The target is the small ubiquitin-related modifier (SUMO): MGDEKKSNETEHINLKVLGQDNAVVQFKIKKHTPLRKLMGAYCERAGLSMQVVRFRFDGTPINETDTPTSLGMEEGDTIEVYQQQTGGYC

The starting design is a 70-residue minibinder: EDEFDEIAIKFLKDKDYFADIEDDEDDILDGEDENGRYFILLEKNGKFYFFIYRYDPKTGKAELIYEKEQ

This is the structural model for those sequences.
């Protein structure tokens, strides 16, 4: 009984992105959209660099090519953001 | 149900940024922050466009707050 799943390639889900400051940003994306777009949008909004942040879902690092479908994400799932200290000197 | 996506597409067309934007043709990512501001990431013609806007459901109008092209 998953016939609607065949036509759900464009189905959207709402995801929450939780920053270390407990700020939550909600994204609505298609289930086949690469999460690199979500990560880039978050970084642009937050003024962060992709080089200094890491995104995790359910404790697992998110790759740029992952999609909500590939990770089995569901409506209202949360992505966690961590700033990685990489020793950026000026 | 999909009113959020409809609003985003209408905003882009209403501002005459891209008259031929389609939700299933263009890479559009949209979202809402905890303060009720909306944002759109659009990838078109190899460029990324980022907009932040405020949508007033009482009037049905969107006000552009921020835009940046990368």
């Amino acid at each position: 009984m998953g016939d609607e799943k065949k036509s759900n390639e464009t189905e959207h889900i709402n995801l929450k992105v939780l920053g270390q400051d407990n700020a939550v940003v909600q994204f609505k994306i298609k289930k086949h959209t690469p999460l690199r777009k979500l990560m880039g949008a978050y970084c642009e909004r937050a003024g962060l660099s992709m080089q200094v942040v890491r995104f995790r879902f359910d404790g697992t690092p998110i790759n740029e090519t992952d999609t909500p479908t590939s990770l089995g994400m569901e409506e209202g799932d949360t992505i966690e953001v961590y700033q990685q200290q990489t020793g950026g000197y000026c | 149900e999909d009113e959020f996506d409809e609003i985003a597409i209408k905003f882009l067309k209403d501002k005459d940024y891209f008259a031929d934007i389609e939700d299933d043709e263009d890479d559009i990512l949209d979202g809402e922050d905890e303060n009720g501001r909306y944002f759109i990431l659009l990838e078109k013609n190899g460029k990324f466009y980022f907009f932040i806007y405020r949508y007033d459901p009482k009037t049905g109008k969107a006000e552009l707050i921020y835009e940046k092209e990368q």

The site is a groove between a target strand, which carries V25, F27 and I29, and a target helix, which carries R36, K37, A41, E44 and R45. The binder's first strand pairs with the target strand through backbone hydrogen bonds, while binder L29, F39, L41 and F50 cover the groove and helix. All structures and binding effects described here are computed predictions, not measurements.

## Design 1: E32L and F39L

Think of E32L with F39L as a predicted upgrade to binding. Binder position 32 keeps its backbone pairing with target Q26. On the binder's second strand, L39 still touches target F27, but trades target V25 for R45. The smaller side chain may fit the groove more comfortably, though either substitution could be responsible. Both enter the running best.

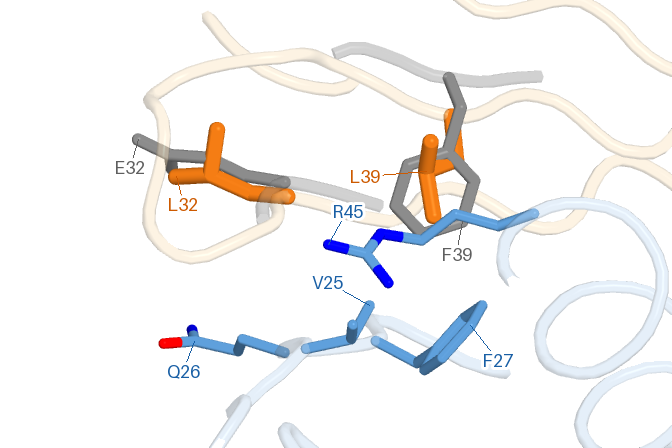
F39L and E32L near target V25, Q26, F27 and R45, with old side chains gray, new ones orange and target residues blue. Only one of the repeated predictions is pictured each time, with dashes for its possible hydrogen bonds; the text counts only contacts that most of the models share.

## Design 2: D2Y and F50H

Assuming the binder acquires D2Y and F50H, the complex is predicted to be much less stable. Binder D2 only grazes target K28, whereas F50 lies against A41, E44 and R45 of the target helix. A smaller, more polar histidine may cover that surface poorly, but the variant has no reliable placement to inspect. Neither substitution is kept.

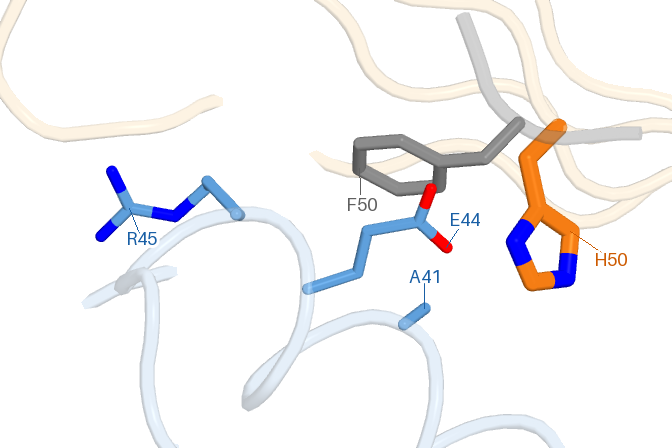
F50H beside target A41, E44 and R45.

## Design 3: D30A and F48E

Adding D30A and F48E should make predicted binding tighter. Binder A30 preserves the backbone hydrogen bond to target K28. On the binder's third strand, F48 hardly reaches target R36, but E48 forms a salt bridge with it. That charge pairing is a plausible, though unisolated, source of the gain. Both substitutions carry forward.

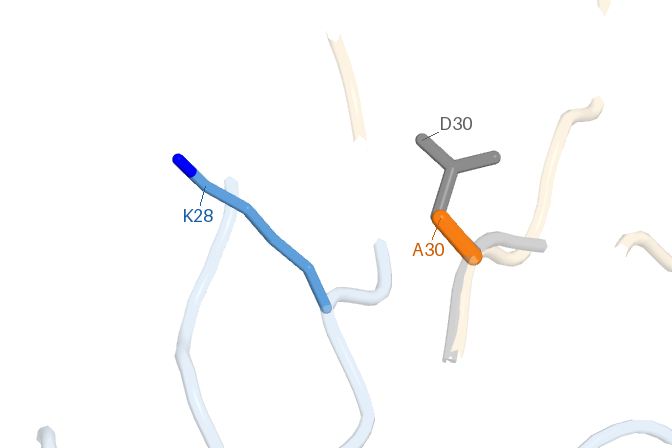
D30A next to target K28.

## Design 4: D27W and F50H

Think of D27W with F50H as a large downgrade to predicted binding. Binder loop position 27 gives up a hydrogen bond to target T33 and a salt bridge to K37, meeting target H12 and K28 instead. Binder H50 hydrogen-bonds to target E44 but lacks phenylalanine's packing. The binder shifts, and its L29 leaves target F27 and I29. The running best stands.

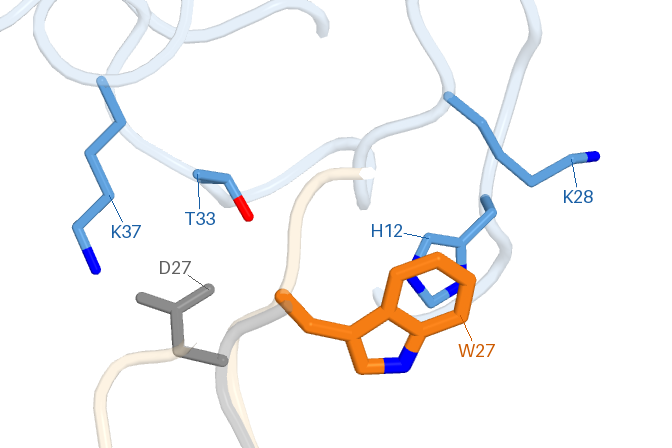
D27W among target H12, K28, T33 and K37.

## Design 5: D23L, G31Y and N35D

With D23L, G31Y and N35D, the modelled complex is far less stable. Binder G31 sits in the pairing strand, just brushing target Q26 and F27, where a tyrosine may have no room. Binder D23 has a backbone hydrogen bond to target K30, and N35 skims target R45. No dependable arrangement emerges for the variant, so the cause is uncertain. All three are dropped.

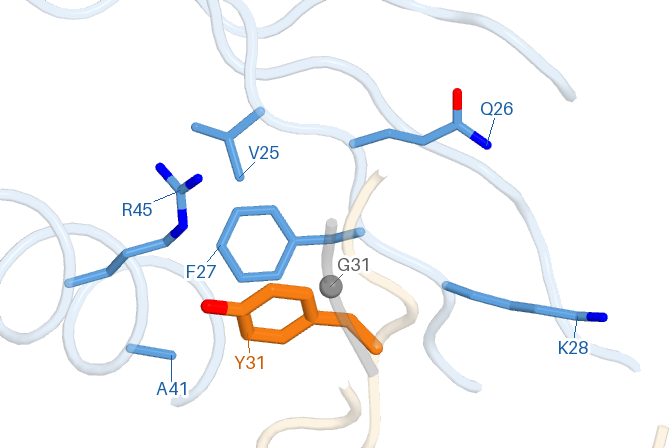
G31Y with target V25 through K28, A41 and R45.

## Design 6: L29Y and A30V

Adding L29Y and A30V is expected to make binding much weaker. Binder L29 nestles among target F27, I29, K37 and L38, while Y29 touches target I29 and T33, suggesting that the ring cannot settle into the same pocket. Binder V30 retains the backbone bond to target K28, but binder D27 loses target T33 and K37. Neither substitution stays.

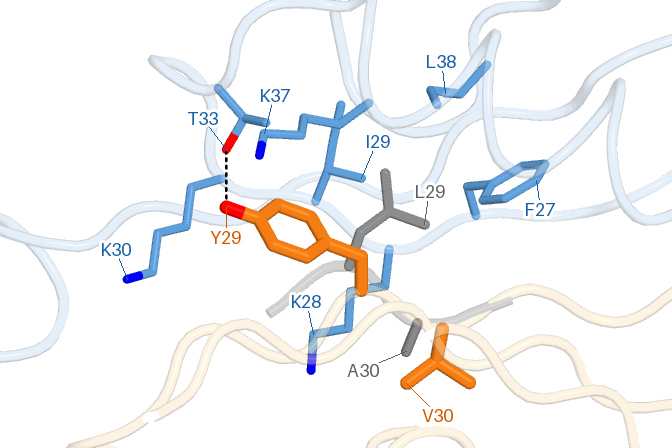
L29Y and A30V near target F27, K28, I29, T33, K37 and L38.

## Design 7: D5L and R37Y

Think of D5L with R37Y as an upgrade to computed binding. In the binder's helix, L5 gives up a salt bridge to target K28 but packs against both K28 and H12. On the binder's second strand, R37 holds a positive charge near target R45, whereas Y37 rests against that arginine. Less repulsion and more packing may both help. The pair joins the running best.

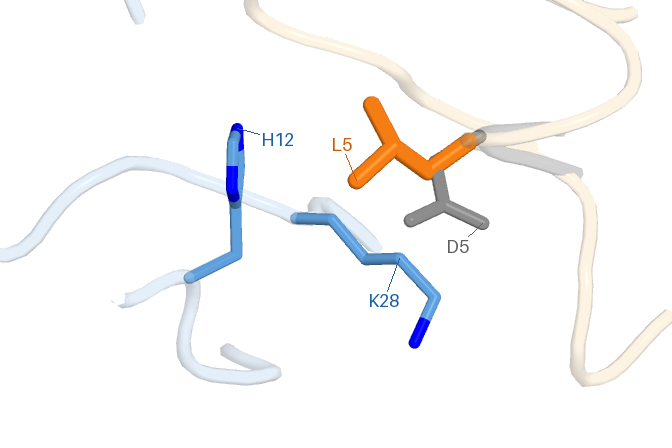
D5L beside target H12 and K28.

## Design 8: L5E, A30I and L39F

Assuming the binder takes on L5E, A30I and L39F, the complex is predicted to be less stable. Binder E5 loses target H12, while I30 keeps its backbone bond to target K28. Binder F39 adds target V25 and A41 to its contacts, yet elsewhere binder F4 parts from target Q26. More contact at one position does not guarantee a better interface. None is retained.

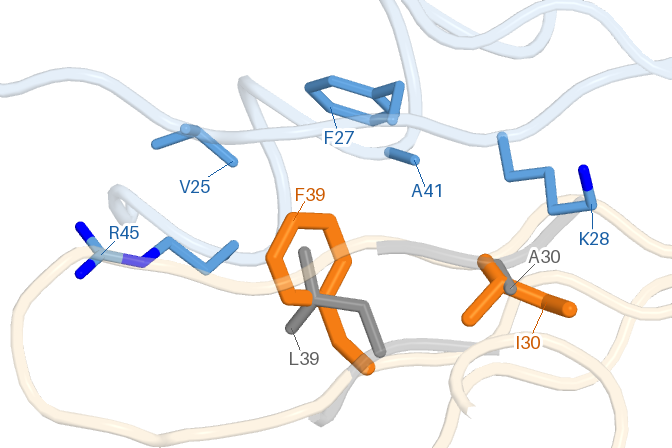
L39F and A30I with target V25, F27, K28, A41 and R45.

## Design 9: L29W, L41T and Y66H

Adding L29W, L41T and Y66H should weaken predicted binding greatly. Binder W29 keeps leucine's partners and also reaches target A41, perhaps crowding the pocket. Binder T41 has little of leucine's contact with target K37, and H66 loses tyrosine's packing and hydrogen bond with target E44. Thinner coverage of the helix could therefore also be responsible. The running best is unchanged.

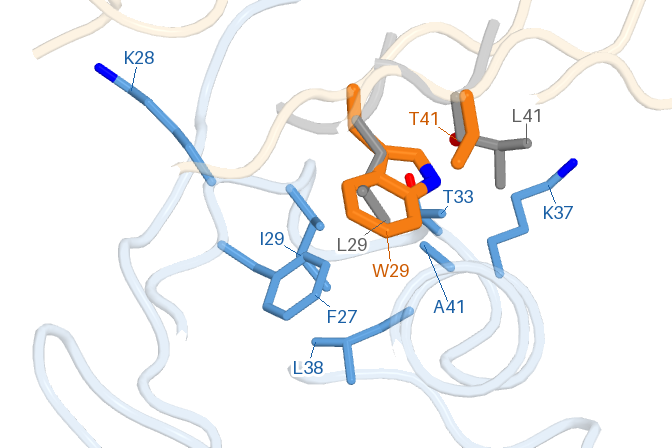
L29W and L41T near target F27, I29, K37, L38 and A41.

## Design 10: E3D, A19R and L29V

Think of E3D, A19R and L29V as a predicted upgrade to binding. Binder D3 gains packing and a salt bridge with target K28, while R19 makes no lasting contact. Binder V29 lets go of target L38 but holds F27, I29 and K37, and binder L41 regains target A41. The new charge pair or the compact valine may seat the binder better. All three carry forward.

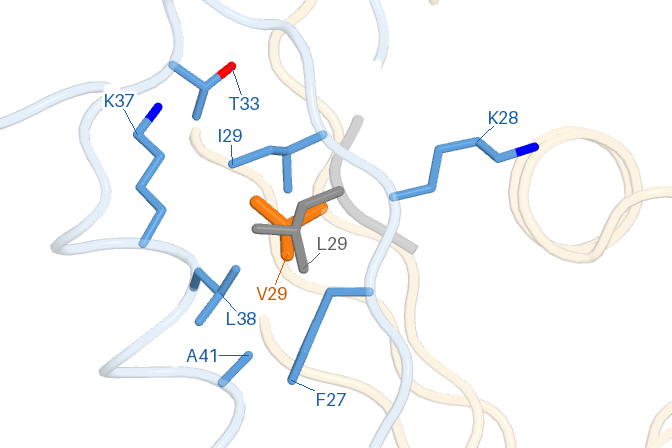
L29V among target F27, I29, K37, L38 and A41.

## Design 11: D23Q, D33Q and E34W

Once the binder acquires D23Q, D33Q and E34W, the modelled complex is much less stable. Binder Q23 loses hydrogen bonds to target H12 and K30. Binder Q33 forfeits the salt bridge to target R45 and pairs with the backbone of target Q26. Binder W34 leaves target A23 and V24 for V25, Y42, R45 and A46. The binder moves, apparently slipping along the target strand. These substitutions are discarded.

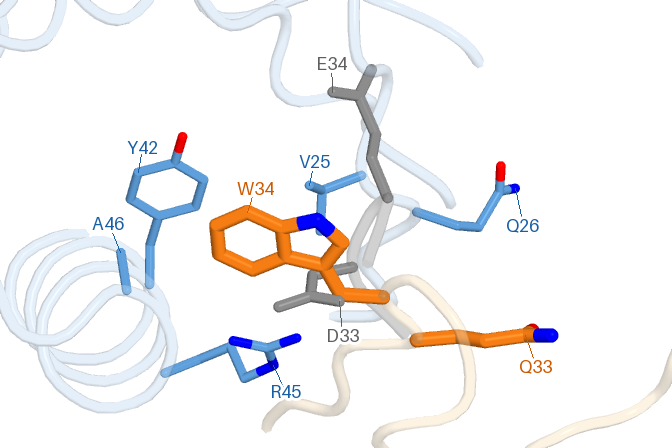
E34W and D33Q near target V25, Q26, Y42, R45 and A46, with the old binder overlaid on the new pose.

## Design 12: F4M and K47R

Adding F4M and K47R should leave predicted binding about the same. In the binder's helix, M4 covers target Q26, F27 and K28 as phenylalanine does, so an aromatic ring seems unnecessary there. Binder position 47 has no persistent target contact with either side chain. The running best stays as it is.

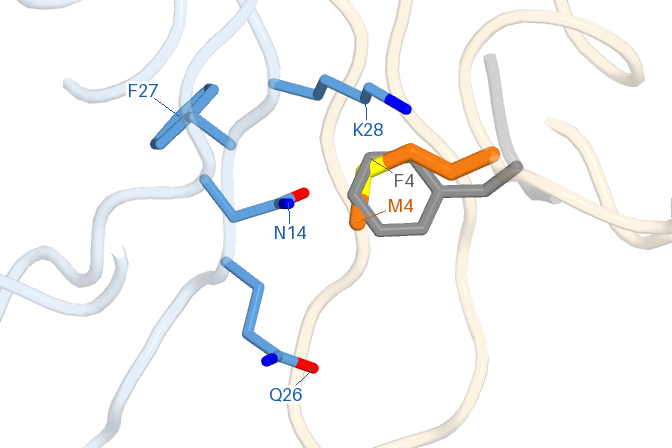
F4M beside target N14, Q26, F27 and K28.

## Design 13: E1S, F4M and I21V

Think of E1S, F4M and I21V as an upgrade to modelled binding. Binder M4 again lies against target Q26, F27 and K28, and binder loop positions 1 and 21 have no lasting target contact before or after. The contacts do not explain the gain, and the previous design gives no reason to credit methionine alone. All three are kept.

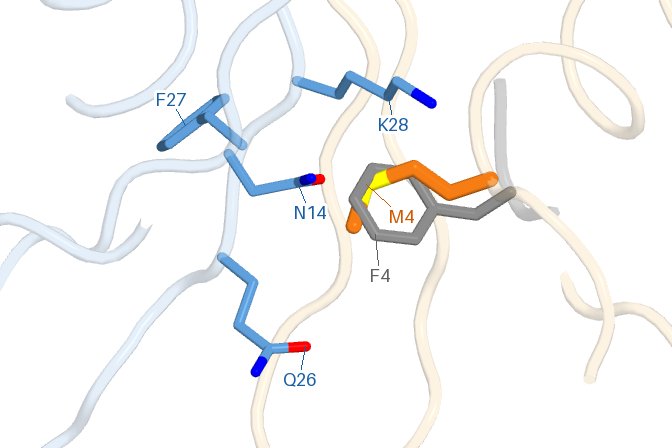
F4M with target N14 and Q26 through K28.

## Design 14: M4D and K68N

Assuming the binder acquires M4D and K68N, the complex is expected to be less stable. The short, charged D4 abandons methionine's packing against the target strand. On the binder's fourth strand, N68 offers target E44 a hydrogen bond in place of lysine's packing and salt bridge. Either loss could matter, and neither substitution is adopted.

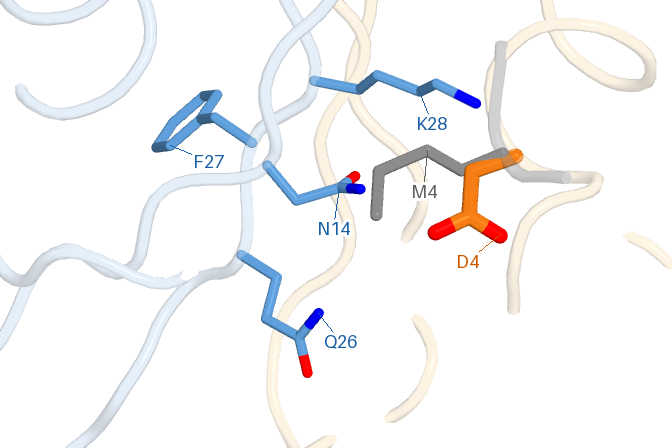
M4D near target N14, Q26, F27 and K28.

## Design 15: L32K, D33W and L39Q

Adding L32K, D33W and L39Q should make computed binding weaker. Binder K32 maintains backbone pairing with target Q26. Binder W33 spreads over target V25, Y42, R45 and A46 but sacrifices the R45 salt bridge. Binder Q39 hydrogen-bonds to the backbone of target A41, though placing an amide against target F27 may be costly. The running best stands.

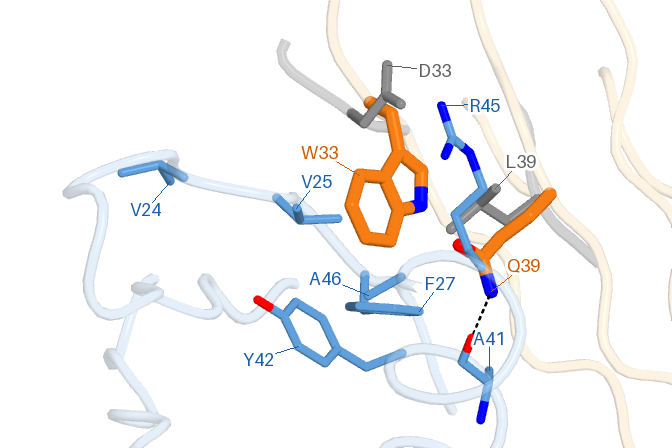
D33W and L39Q among target V25, F27, A41, Y42, R45 and A46.

## Design 16: D23P, E25K and V29I

Think of D23P, E25K and V29I as a predicted downgrade to binding. Binder I29 touches the same target residues as valine. In the preceding binder loop, K25 gains a backbone hydrogen bond to target H12, but positions 23 and 26 lose theirs to target K30. Proline and a charge reversal may reshape this loop unfavorably. None is kept.

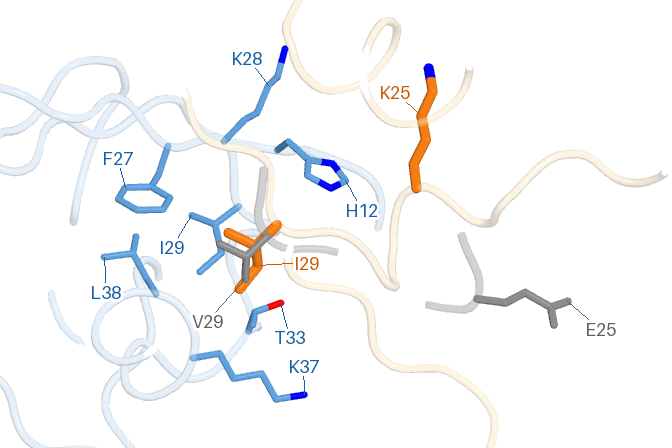
V29I and E25K near target H12, F27, I29 and K37.

## The overall best

Design 13 is the overall best, with a confidently modelled interface and far better predicted binding than the start. It carries E1S, E3D, F4M, D5L, A19R, I21V, L29V, D30A, E32L, R37Y, F39L and F48E.

Its sequence is: SDDMLEIAIKFLKDKDYFRDVEDDEDDIVAGLDENGYYLILLEKNGKEYFFIYRYDPKTGKAELIYEKEQ

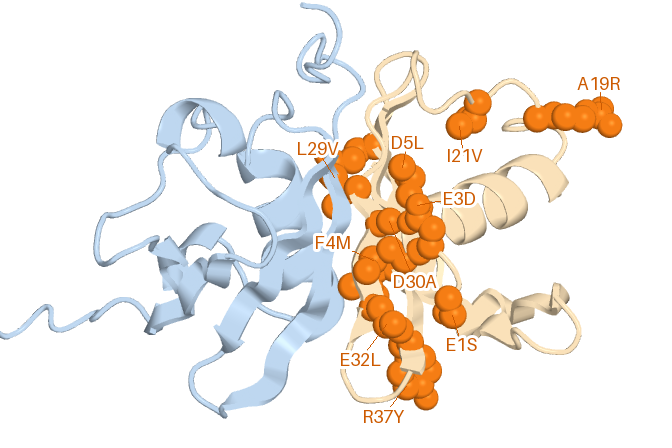
The final complex, with the target pale blue, the binder pale orange and side chains that differ from the start as orange spheres.

## What this target wants

The predictions favor a strand that pairs with target K28 and Q26 through the backbone of binder positions 30 and 32, supported by nonpolar packing. Binder V29 and L39 meet target F27, binder L41 and F50 cover the target helix, and methionine or phenylalanine at binder position 4 lies over the target strand, with L5 against target H12.

Around this core, they favor complementary charges: binder D3, D27, D33, E43 and E48 face target K28, K30, R45, K37 and R36, respectively, and binder K68 faces target E44. A neutral residue at binder position 37 appears preferable to arginine.

On the binder, they argue against large aromatics at 29 or 31, polar replacements at 4, 39, 41 or 50, and removing the acids at 23, 27 or 33. Because every design changes several residues, each of these preferences remains an inference.